This site asks one surface to solve two problems at once. Acidic and basic side chains sit within a few residues of each other, interleaved with bulky aromatic and aliphatic ones. A binder has to cover the greasy parts while giving each nearby charge a suitable partner, and a side chain that pleases one neighbour may offend the next.

The target is an MqsR family toxin from Lactobacillaceae, the toxin half of a type II toxin-antitoxin system. The binder is an antibody Fv, a VH paired with a VL. Every structure and every binding outcome below is a model's computation, not a laboratory measurement.

Target sequence: MVNDIEIGMTLARLQTWVARDSFSVVDRQAKHAQAPNRSLIKLAVRDMLKTDFVRKDVDRDRPAEFVWIFITKYGDYYYIKFKFVTGPIKVKFISFHLARK

Starting binder, VH and VL: VH: DVQLQESGPSLVKPSQTLSLTCSVTGDSVRSNLWSWIRKFPGNRLEYMGYVNYNGNTYYNPSLKSRISITRDTSKNQYYLDLNSVTTEDTATYYCANGYFVYWGQGTLVTVSA VL: DIVLTQSPATLSVTPGNSVSLSCRASQSVSIWLHWYQQKSHESPRLLIKAAEDLESGIPSRFSGSGSGTDFTLSINSVETEDFGMYFCQQLGSNPVTFGGGTKLEIK

Residues are numbered sequentially along each chain, not by an antibody scheme. In the starting model, VH reaches the target's Asp4, Ile5, Gly8 and Lys50, while VL covers Glu6, Met9, Arg13, Trp17 and Phe84. This antibody is the first template. Each mutant is compared with the template of the moment and replaces it only if it is predicted to bind better.

## VL Trp32 and Gly92

Is the mutant carrying VL p.Trp32Asn and VL p.Gly92Lys a poorer binder of the target than the template? Yes, a much poorer one, by prediction, so the template stays. In the template, VL Trp32 in CDR-L1 hydrogen-bonds target Glu6 and lies against Met9, Thr10, Arg13 and Phe84. VL Gly92, in CDR-L3, only grazes Glu6. The model finds no placement for the mutant that it trusts, so there are no new contacts to read. Asn is far smaller than Trp and probably cannot cover the same surface, though the Lys substitution may share the blame.

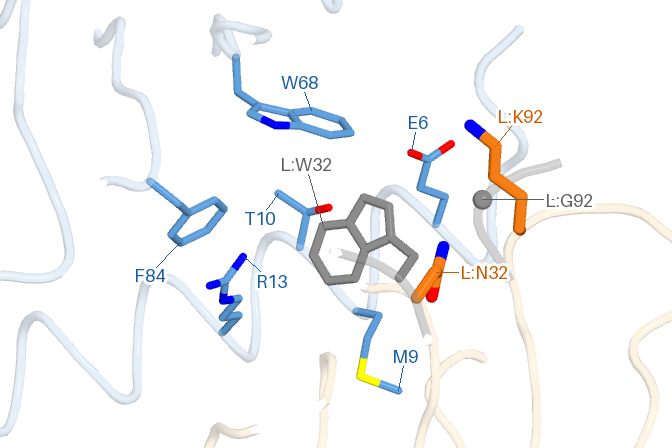
With the old side chain in gray, the new in orange and the target in blue, VL p.Trp32Asn and p.Gly92Lys are shown near target Glu6, Met9, Arg13 and Phe84. The close-ups each come from a single predicted structure, whose polar contacts are dashed; the text goes by what most predictions agree on, which may be fewer bonds.

## VL Trp32 and Asp53

If it isn't too much trouble, could you say whether VL p.Trp32Ser together with VL p.Asp53Glu is likely to hurt the interaction? Yes, it is predicted to hurt it badly, and the template is kept. Ser gives up nearly all of Trp32's bulk. VL Asp53, in CDR-L2, makes a salt bridge with target Arg13 and a hydrogen bond to Trp17. Glu keeps the charge but is longer, which may upset that arrangement. The mutant has no reliable modelled pose, and the two effects cannot be separated.

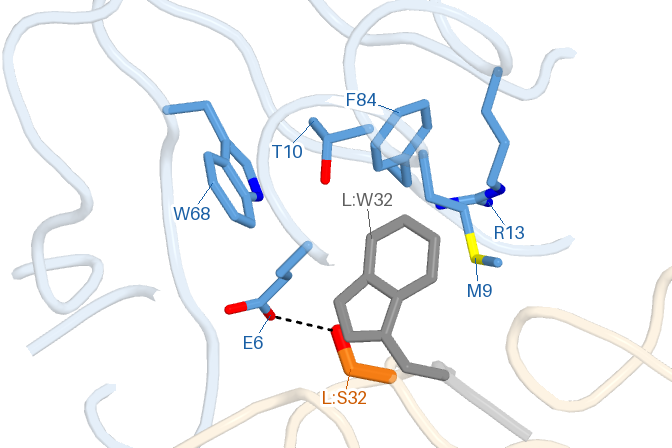
VL p.Trp32Ser is shown beside target Glu6, Met9, Thr10, Arg13 and Phe84.

## VH Leu33 and Tyr53, VL Ser93

Which direction does the affinity move with VH p.Leu33Glu, VH p.Tyr53Asp and VL p.Ser93Thr combined? Downward, and by a wide margin, according to the prediction; the template stands. VH Leu33, in CDR-H1, rests on target Asp4 and Ile5, and VH Tyr53, in CDR-H2, lies over Lys50 and Thr51. VL Ser93 makes only slight contact with Asn3. A likely problem is the new negative charge at VH 33, facing the acidic Asp4. With three substitutions and no dependable pose, that remains a suspicion.

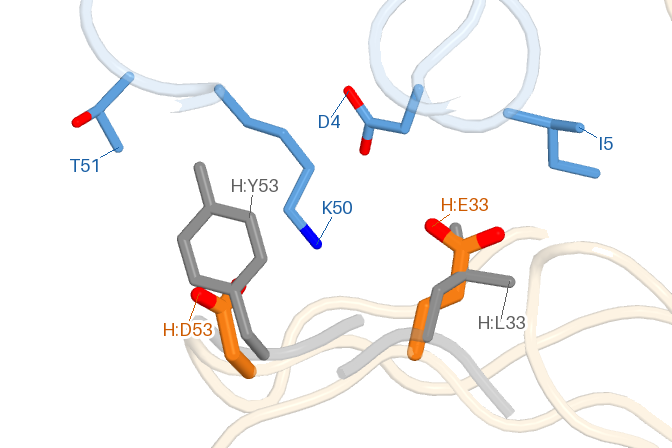
VH p.Leu33Glu and p.Tyr53Asp, laid onto the template's pose, are shown near target Asp4, Ile5, Lys50 and Thr51.

## VH Asn32 and VL Asn94

What does combining VH p.Asn32Tyr with VL p.Asn94Ser do to binding? It is predicted to impair it severely, so the template does not change. VH Asn32, in CDR-H1, has only marginal contact with target Lys50, whereas VL Asn94, in CDR-L3, packs against Asn3. Ser is shorter and may lose that contact, while Tyr brings bulk to a spot that held a small side chain. The model offers no trustworthy pose that would show which matters more.

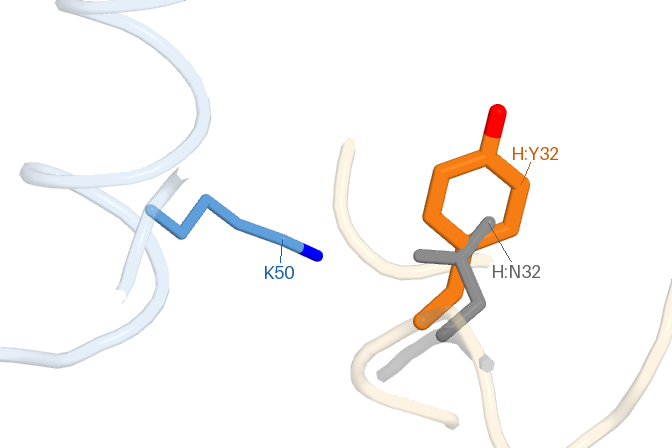
VH p.Asn32Tyr, laid onto the template's pose, is shown near target Lys50.

## VH Leu33, VL Ser30 and Trp32

Is the mutant with VH p.Leu33Tyr, VL p.Ser30Asp and VL p.Trp32Gln a poorer binder than the template? No, it is predicted to be a better one, and it becomes the new template. VH Tyr33 still packs on target Asp4 and Ile5, and adds hydrogen bonds to Asp4 and Lys50. VL Asp30 now packs on Glu65 and Phe66, where Ser30 made little contact. VL Gln32 gives up Trp's broad packing and keeps one hydrogen bond, to Thr10. Nearby, VL Ser28 gains a hydrogen bond to the backbone of Ala64. Tyr's mix of aromatic surface and polarity plausibly helps at VH 33, but the gain belongs to the trio.

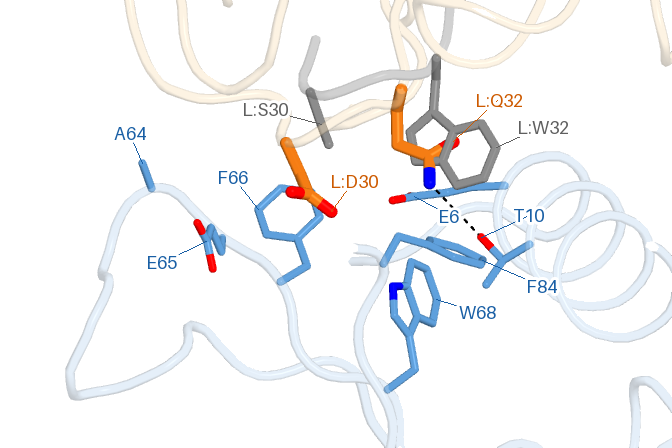
VL p.Trp32Gln and p.Ser30Asp are shown among target Glu6, Thr10, Glu65, Phe66 and Phe84.

## VL Asn94

Could you say, if it's no bother, whether VL p.Asn94Asp alone is likely to hurt the interaction? Yes, it probably does; the prediction is plainly worse, and the template remains. VL Asn94 hydrogen-bonds target Asn3 and the backbone of Met1. Asp94 keeps only a faint contact with Met1. Hydrogen bonds from VH Tyr50 and VL Gln32 also disappear from the model. Swapping a neutral amide for a negative charge seems to cost this loop its partners.

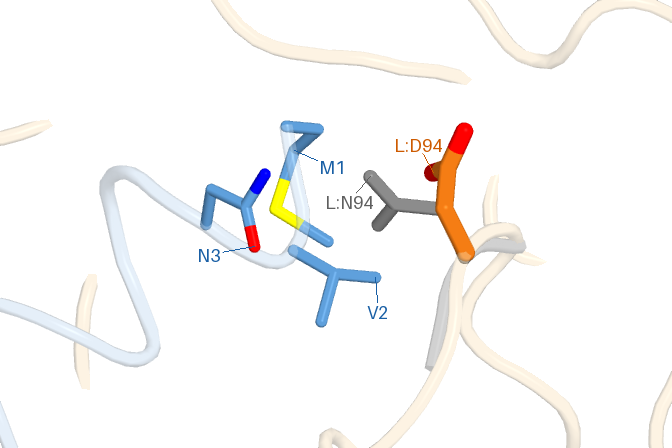
VL p.Asn94Asp is shown beside target Met1, Val2 and Asn3.

## VH Tyr53

Which way does the affinity go with VH p.Tyr53Glu? Nowhere, by prediction: it stays about the same, and the template is retained. VH Tyr53 packs on target Lys50, and Glu53 makes a salt bridge with that same Lys instead. The likeliest reading is a fair trade, aromatic packing for charge pairing.

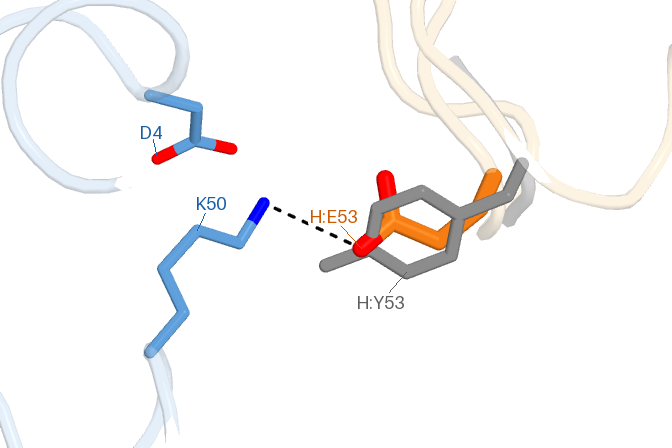
VH p.Tyr53Glu is shown near target Asp4 and Lys50.

## VL Ser28 and Gln32

What does VL p.Ser28Met with VL p.Gln32Arg do to binding? The prediction is a severe loss, and the template carries on. VL Ser28 packs on target Ala64 and hydrogen-bonds its backbone, while VL Gln32 hydrogen-bonds Thr10. Met cannot make Ser's hydrogen bond, and Arg adds length and charge at position 32. Either could be responsible, and the model settles on no pose that would decide between them.

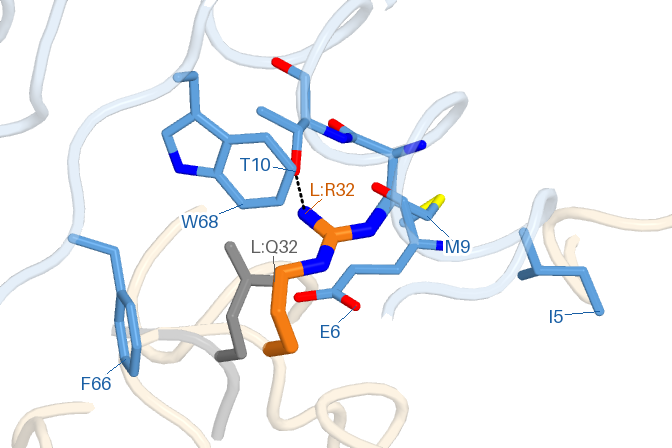
VL p.Gln32Arg is shown among target Glu6, Met9, Thr10, Phe66 and Trp68.

## VL Asp30

Is the VL p.Asp30Leu mutant a poorer binder than the template? Yes, much poorer, the model predicts, and the template holds. VL Asp30 packs on target Glu65 and Phe66. Leu might be expected to suit Phe66, yet the modelled pose loses all confidence. The contacts do not explain why: Asp30 shows no charged partner, and its neighbour Glu65 is itself acidic. As this is a single substitution, though, the penalty does belong to Leu.

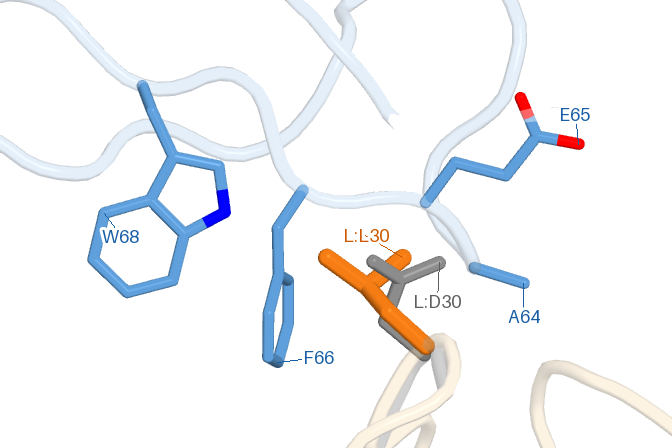
VL p.Asp30Leu, laid onto the template's pose, is shown near target Ala64, Glu65, Phe66 and Trp68.

## VL Ile31

Might VL p.Ile31Glu hurt the interaction, if you don't mind my asking? Yes, very likely, with a large predicted drop, so the template is unchanged. VL Ile31, in CDR-L1, packs on target Arg13 and Phe84. A Glu near Arg13 sounds attractive on paper, but the mutant has no pose the model will vouch for. A probable reason is that a charged side chain is a poor substitute for Ile against Phe84.

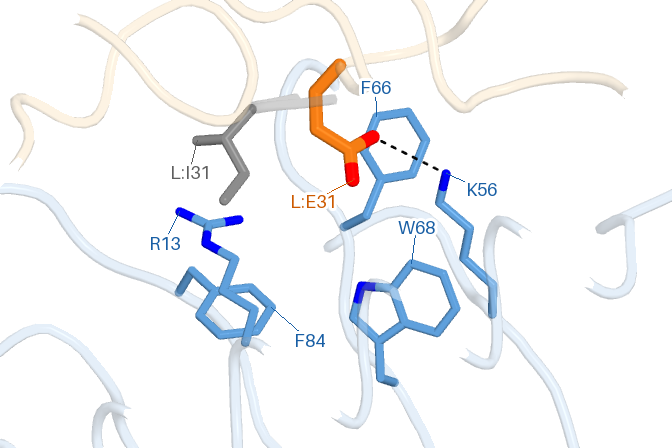
VL p.Ile31Glu is shown near target Arg13, Lys56, Phe66 and Phe84.

## VH Tyr50 and VL Leu91

Which direction does the affinity take with VH p.Tyr50Phe and VL p.Leu91Arg together? Sharply downward, in the model's estimate, and the template stays put. VH Tyr50, in CDR-H2, packs on target Ile5 and hydrogen-bonds the backbone of Asp4; Phe lacks the hydroxyl for that bond. VL Leu91, in CDR-L3, packs on Met9, where Arg would put a charge against a nonpolar side chain. The second looks the harsher change, but the pair was never split.

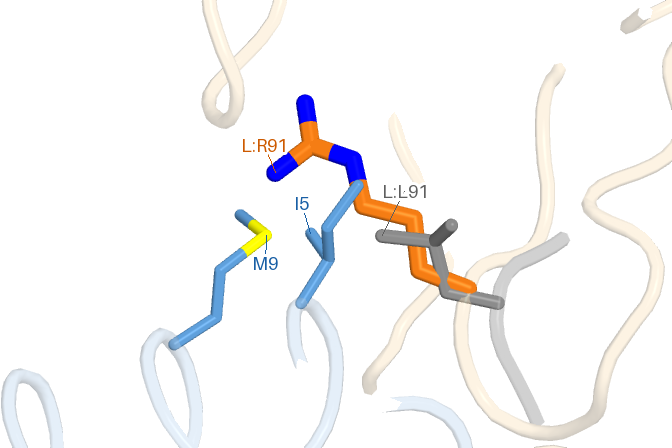
VL p.Leu91Arg, laid onto the template's pose, is shown near target Ile5 and Met9.

## VL Asn94 and Val96

What does VL p.Asn94Asp do to binding when VL p.Val96Phe comes with it? The pair is predicted to enhance it, and this mutant is the new template. VL Val96 barely reaches target Asn3, whereas Phe96 packs on both Asn3 and Ile5. VL Asp94 keeps a hydrogen bond to Asn3, and VL Gln32 now hydrogen-bonds Glu6 instead of Thr10. Asp94 alone was predicted to be worse on the previous template, so the gain seems to depend on Phe96, probably through its larger nonpolar surface. Phe96 by itself is untested.

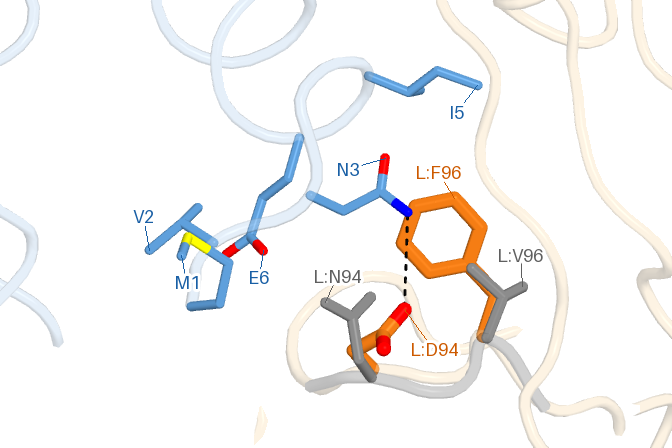
VL p.Asn94Asp and p.Val96Phe are shown near target Met1, Asn3, Ile5 and Glu6.

## VH Tyr33 and Tyr50, VL Asp53

Is the mutant with VH p.Tyr33Asp, VH p.Tyr50Pro and VL p.Asp53Lys a poorer binder than the template? Yes, far poorer by prediction, and the template survives. VH Tyr33 contacts target Asp4, Ile5 and Lys50, VH Tyr50 packs on Ile5, and VL Asp53 pairs with Arg13. Lys53 would set positive against positive, and Asp33 negative beside Asp4, so charge repulsion is a reasonable suspect. No credible pose emerges to apportion the damage.

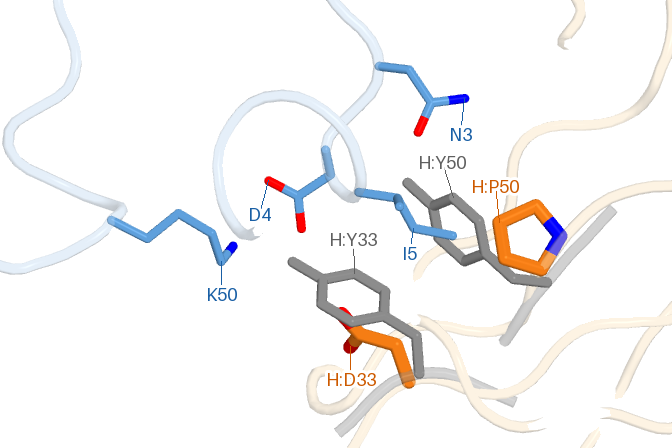
VH p.Tyr33Asp and p.Tyr50Pro, laid onto the template's pose, are shown near target Asn3, Asp4, Ile5 and Lys50.

## VH Gly98

Is VH p.Gly98Asn likely to hurt the interaction, if I may ask? No, binding is predicted to stay about the same, and the template is not replaced. VH Gly98, in CDR-H3, only brushes target Ile5, and Asn98 holds no steady contact at all. With so little at stake there, a neutral result is unsurprising.

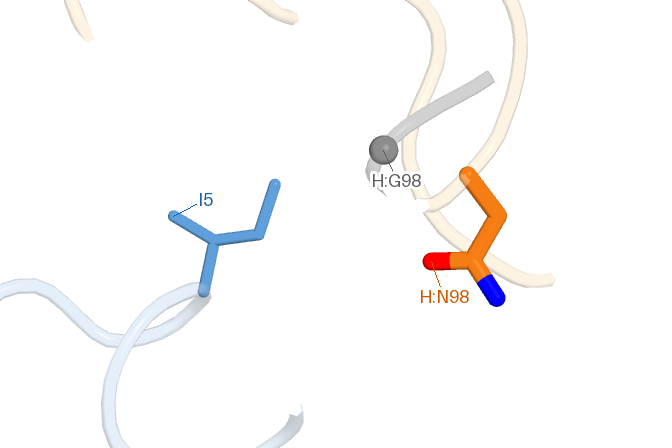
VH p.Gly98Asn is shown near target Ile5.

## VH Tyr53 on the newer template

Which way does the affinity move with VH p.Tyr53Glu now that VL carries Asp94 and Phe96? Upward, the model predicts, and the mutant becomes the template. VH Tyr53 packs on and hydrogen-bonds target Lys50; Glu53 forms a salt bridge with it, despite sitting close to the like-charged Asp4. VH Tyr50 gains contact with Asn3, and VH Tyr99 a hydrogen bond to the backbone of Gly8, while VL Asp94 loses its bond to Asn3. The same substitution was neutral earlier, so its value appears to depend on its surroundings.

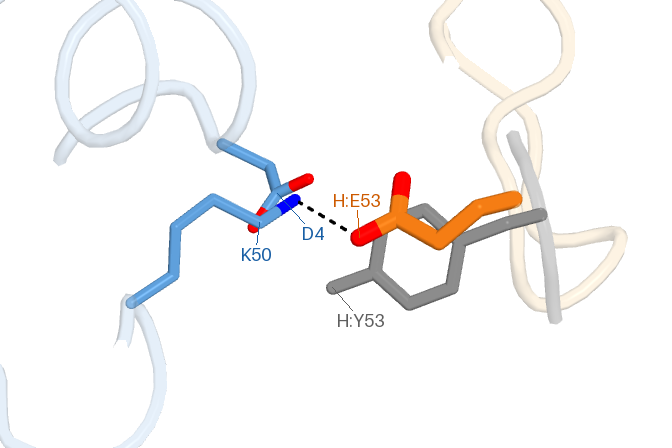
VH p.Tyr53Glu on the newer template is shown near target Asp4 and Lys50.

## VL Gln32

What does VL p.Gln32Leu do to binding? It is predicted to impair it greatly, so the template is kept. VL Gln32 hydrogen-bonds target Glu6 and packs on Glu6 and Phe66. Leu32 keeps only the Phe66 contact. The two side chains are similar in size, so the loss probably comes from missing polarity.

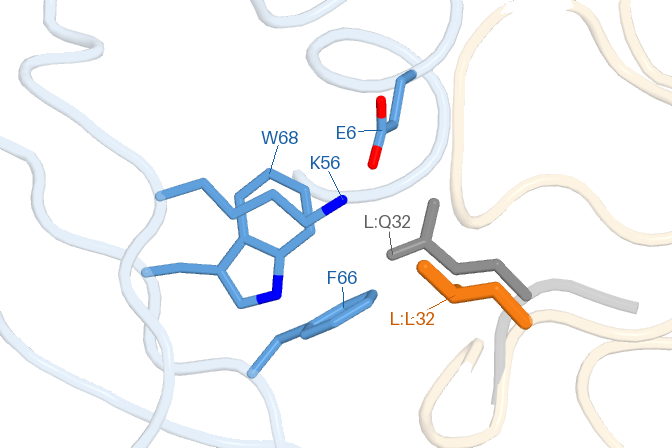
VL p.Gln32Leu is shown near target Glu6, Lys56, Phe66 and Trp68.

## VL Asp53

Is the VL p.Asp53Tyr mutant a poorer binder than the template? Yes, a far poorer one by prediction, and the template stands. VL Asp53 makes a salt bridge with target Arg13 and packs on Trp17. Tyr might suit Trp17, but it has no negative charge to offer Arg13, which is the likely cost. The model reaches no firm pose for it.

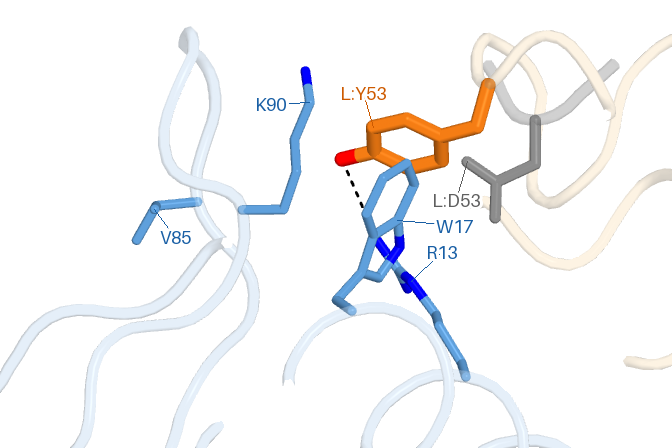
VL p.Asp53Tyr is shown near target Arg13, Trp17, Val85 and Lys90.

## The best design

The best design is the last template, with VH Tyr33 and Glu53 and VL Asp30, Gln32, Asp94 and Phe96. It is predicted to bind far better than the starting antibody, through a confidently modelled interface.

Final binder, VH and VL: VH: DVQLQESGPSLVKPSQTLSLTCSVTGDSVRSNYWSWIRKFPGNRLEYMGYVNENGNTYYNPSLKSRISITRDTSKNQYYLDLNSVTTEDTATYYCANGYFVYWGQGTLVTVSA VL: DIVLTQSPATLSVTPGNSVSLSCRASQSVDIQLHWYQQKSHESPRLLIKAAEDLESGIPSRFSGSGSGTDFTLSINSVETEDFGMYFCQQLGSDPFTFGGGTKLEIK

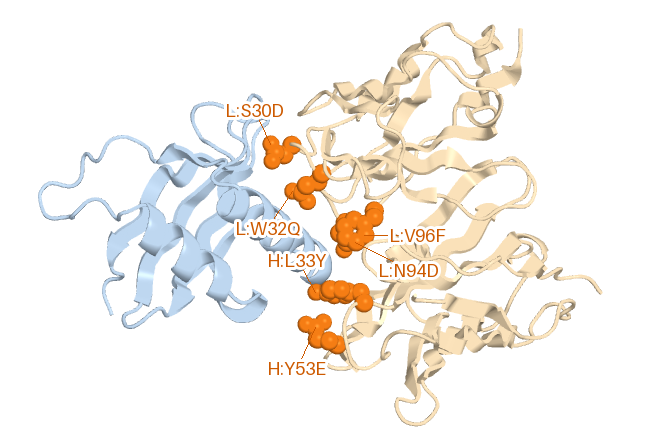
The whole final complex has the target in pale blue and the binder in pale orange, with side chains that differ from the start as orange spheres.

## What this target wants from a binder

Around target Asp4, Ile5 and Lys50, the predictions favor a VH side chain at 33 that is both aromatic and polar. Tyr fits, while the mutants with Glu or Asp there fail, always in company. At VH 53, Glu pairs with Lys50 and is neutral or helpful depending on the template. VH Tyr50 is best left alone, since both mutants that change it fail, though neither isolates it. VH 98 tolerates Asn.

Around target Arg13, the predictions favor a negative charge at VL 53, specifically Asp: Tyr fails alone, and Glu and Lys fail in combinations. VL Glu52 also pairs with Arg13 and Lys90, but is never varied. Beside them, VL 31 wants a nonpolar side chain such as Ile, not Glu.

Near target Glu6 and Phe66, VL 32 favors Gln, a neutral polar side chain of middling length. Leu fails there alone; Asn, Ser and Arg fail alongside other changes. VL 30 favors Asp over Leu, for reasons the contacts leave open. Near Asn3 and Ile5, VL 96 seems to reward a large aromatic, with Asp94 acceptable in its presence but not before it.

What the predictions advise against is putting an acid at VH 33 beside Asp4, stripping the acid from VL 53 opposite Arg13, or exchanging polar for greasy at VL 30 and 32. They also suggest retesting neutral substitutions once the neighbours have changed.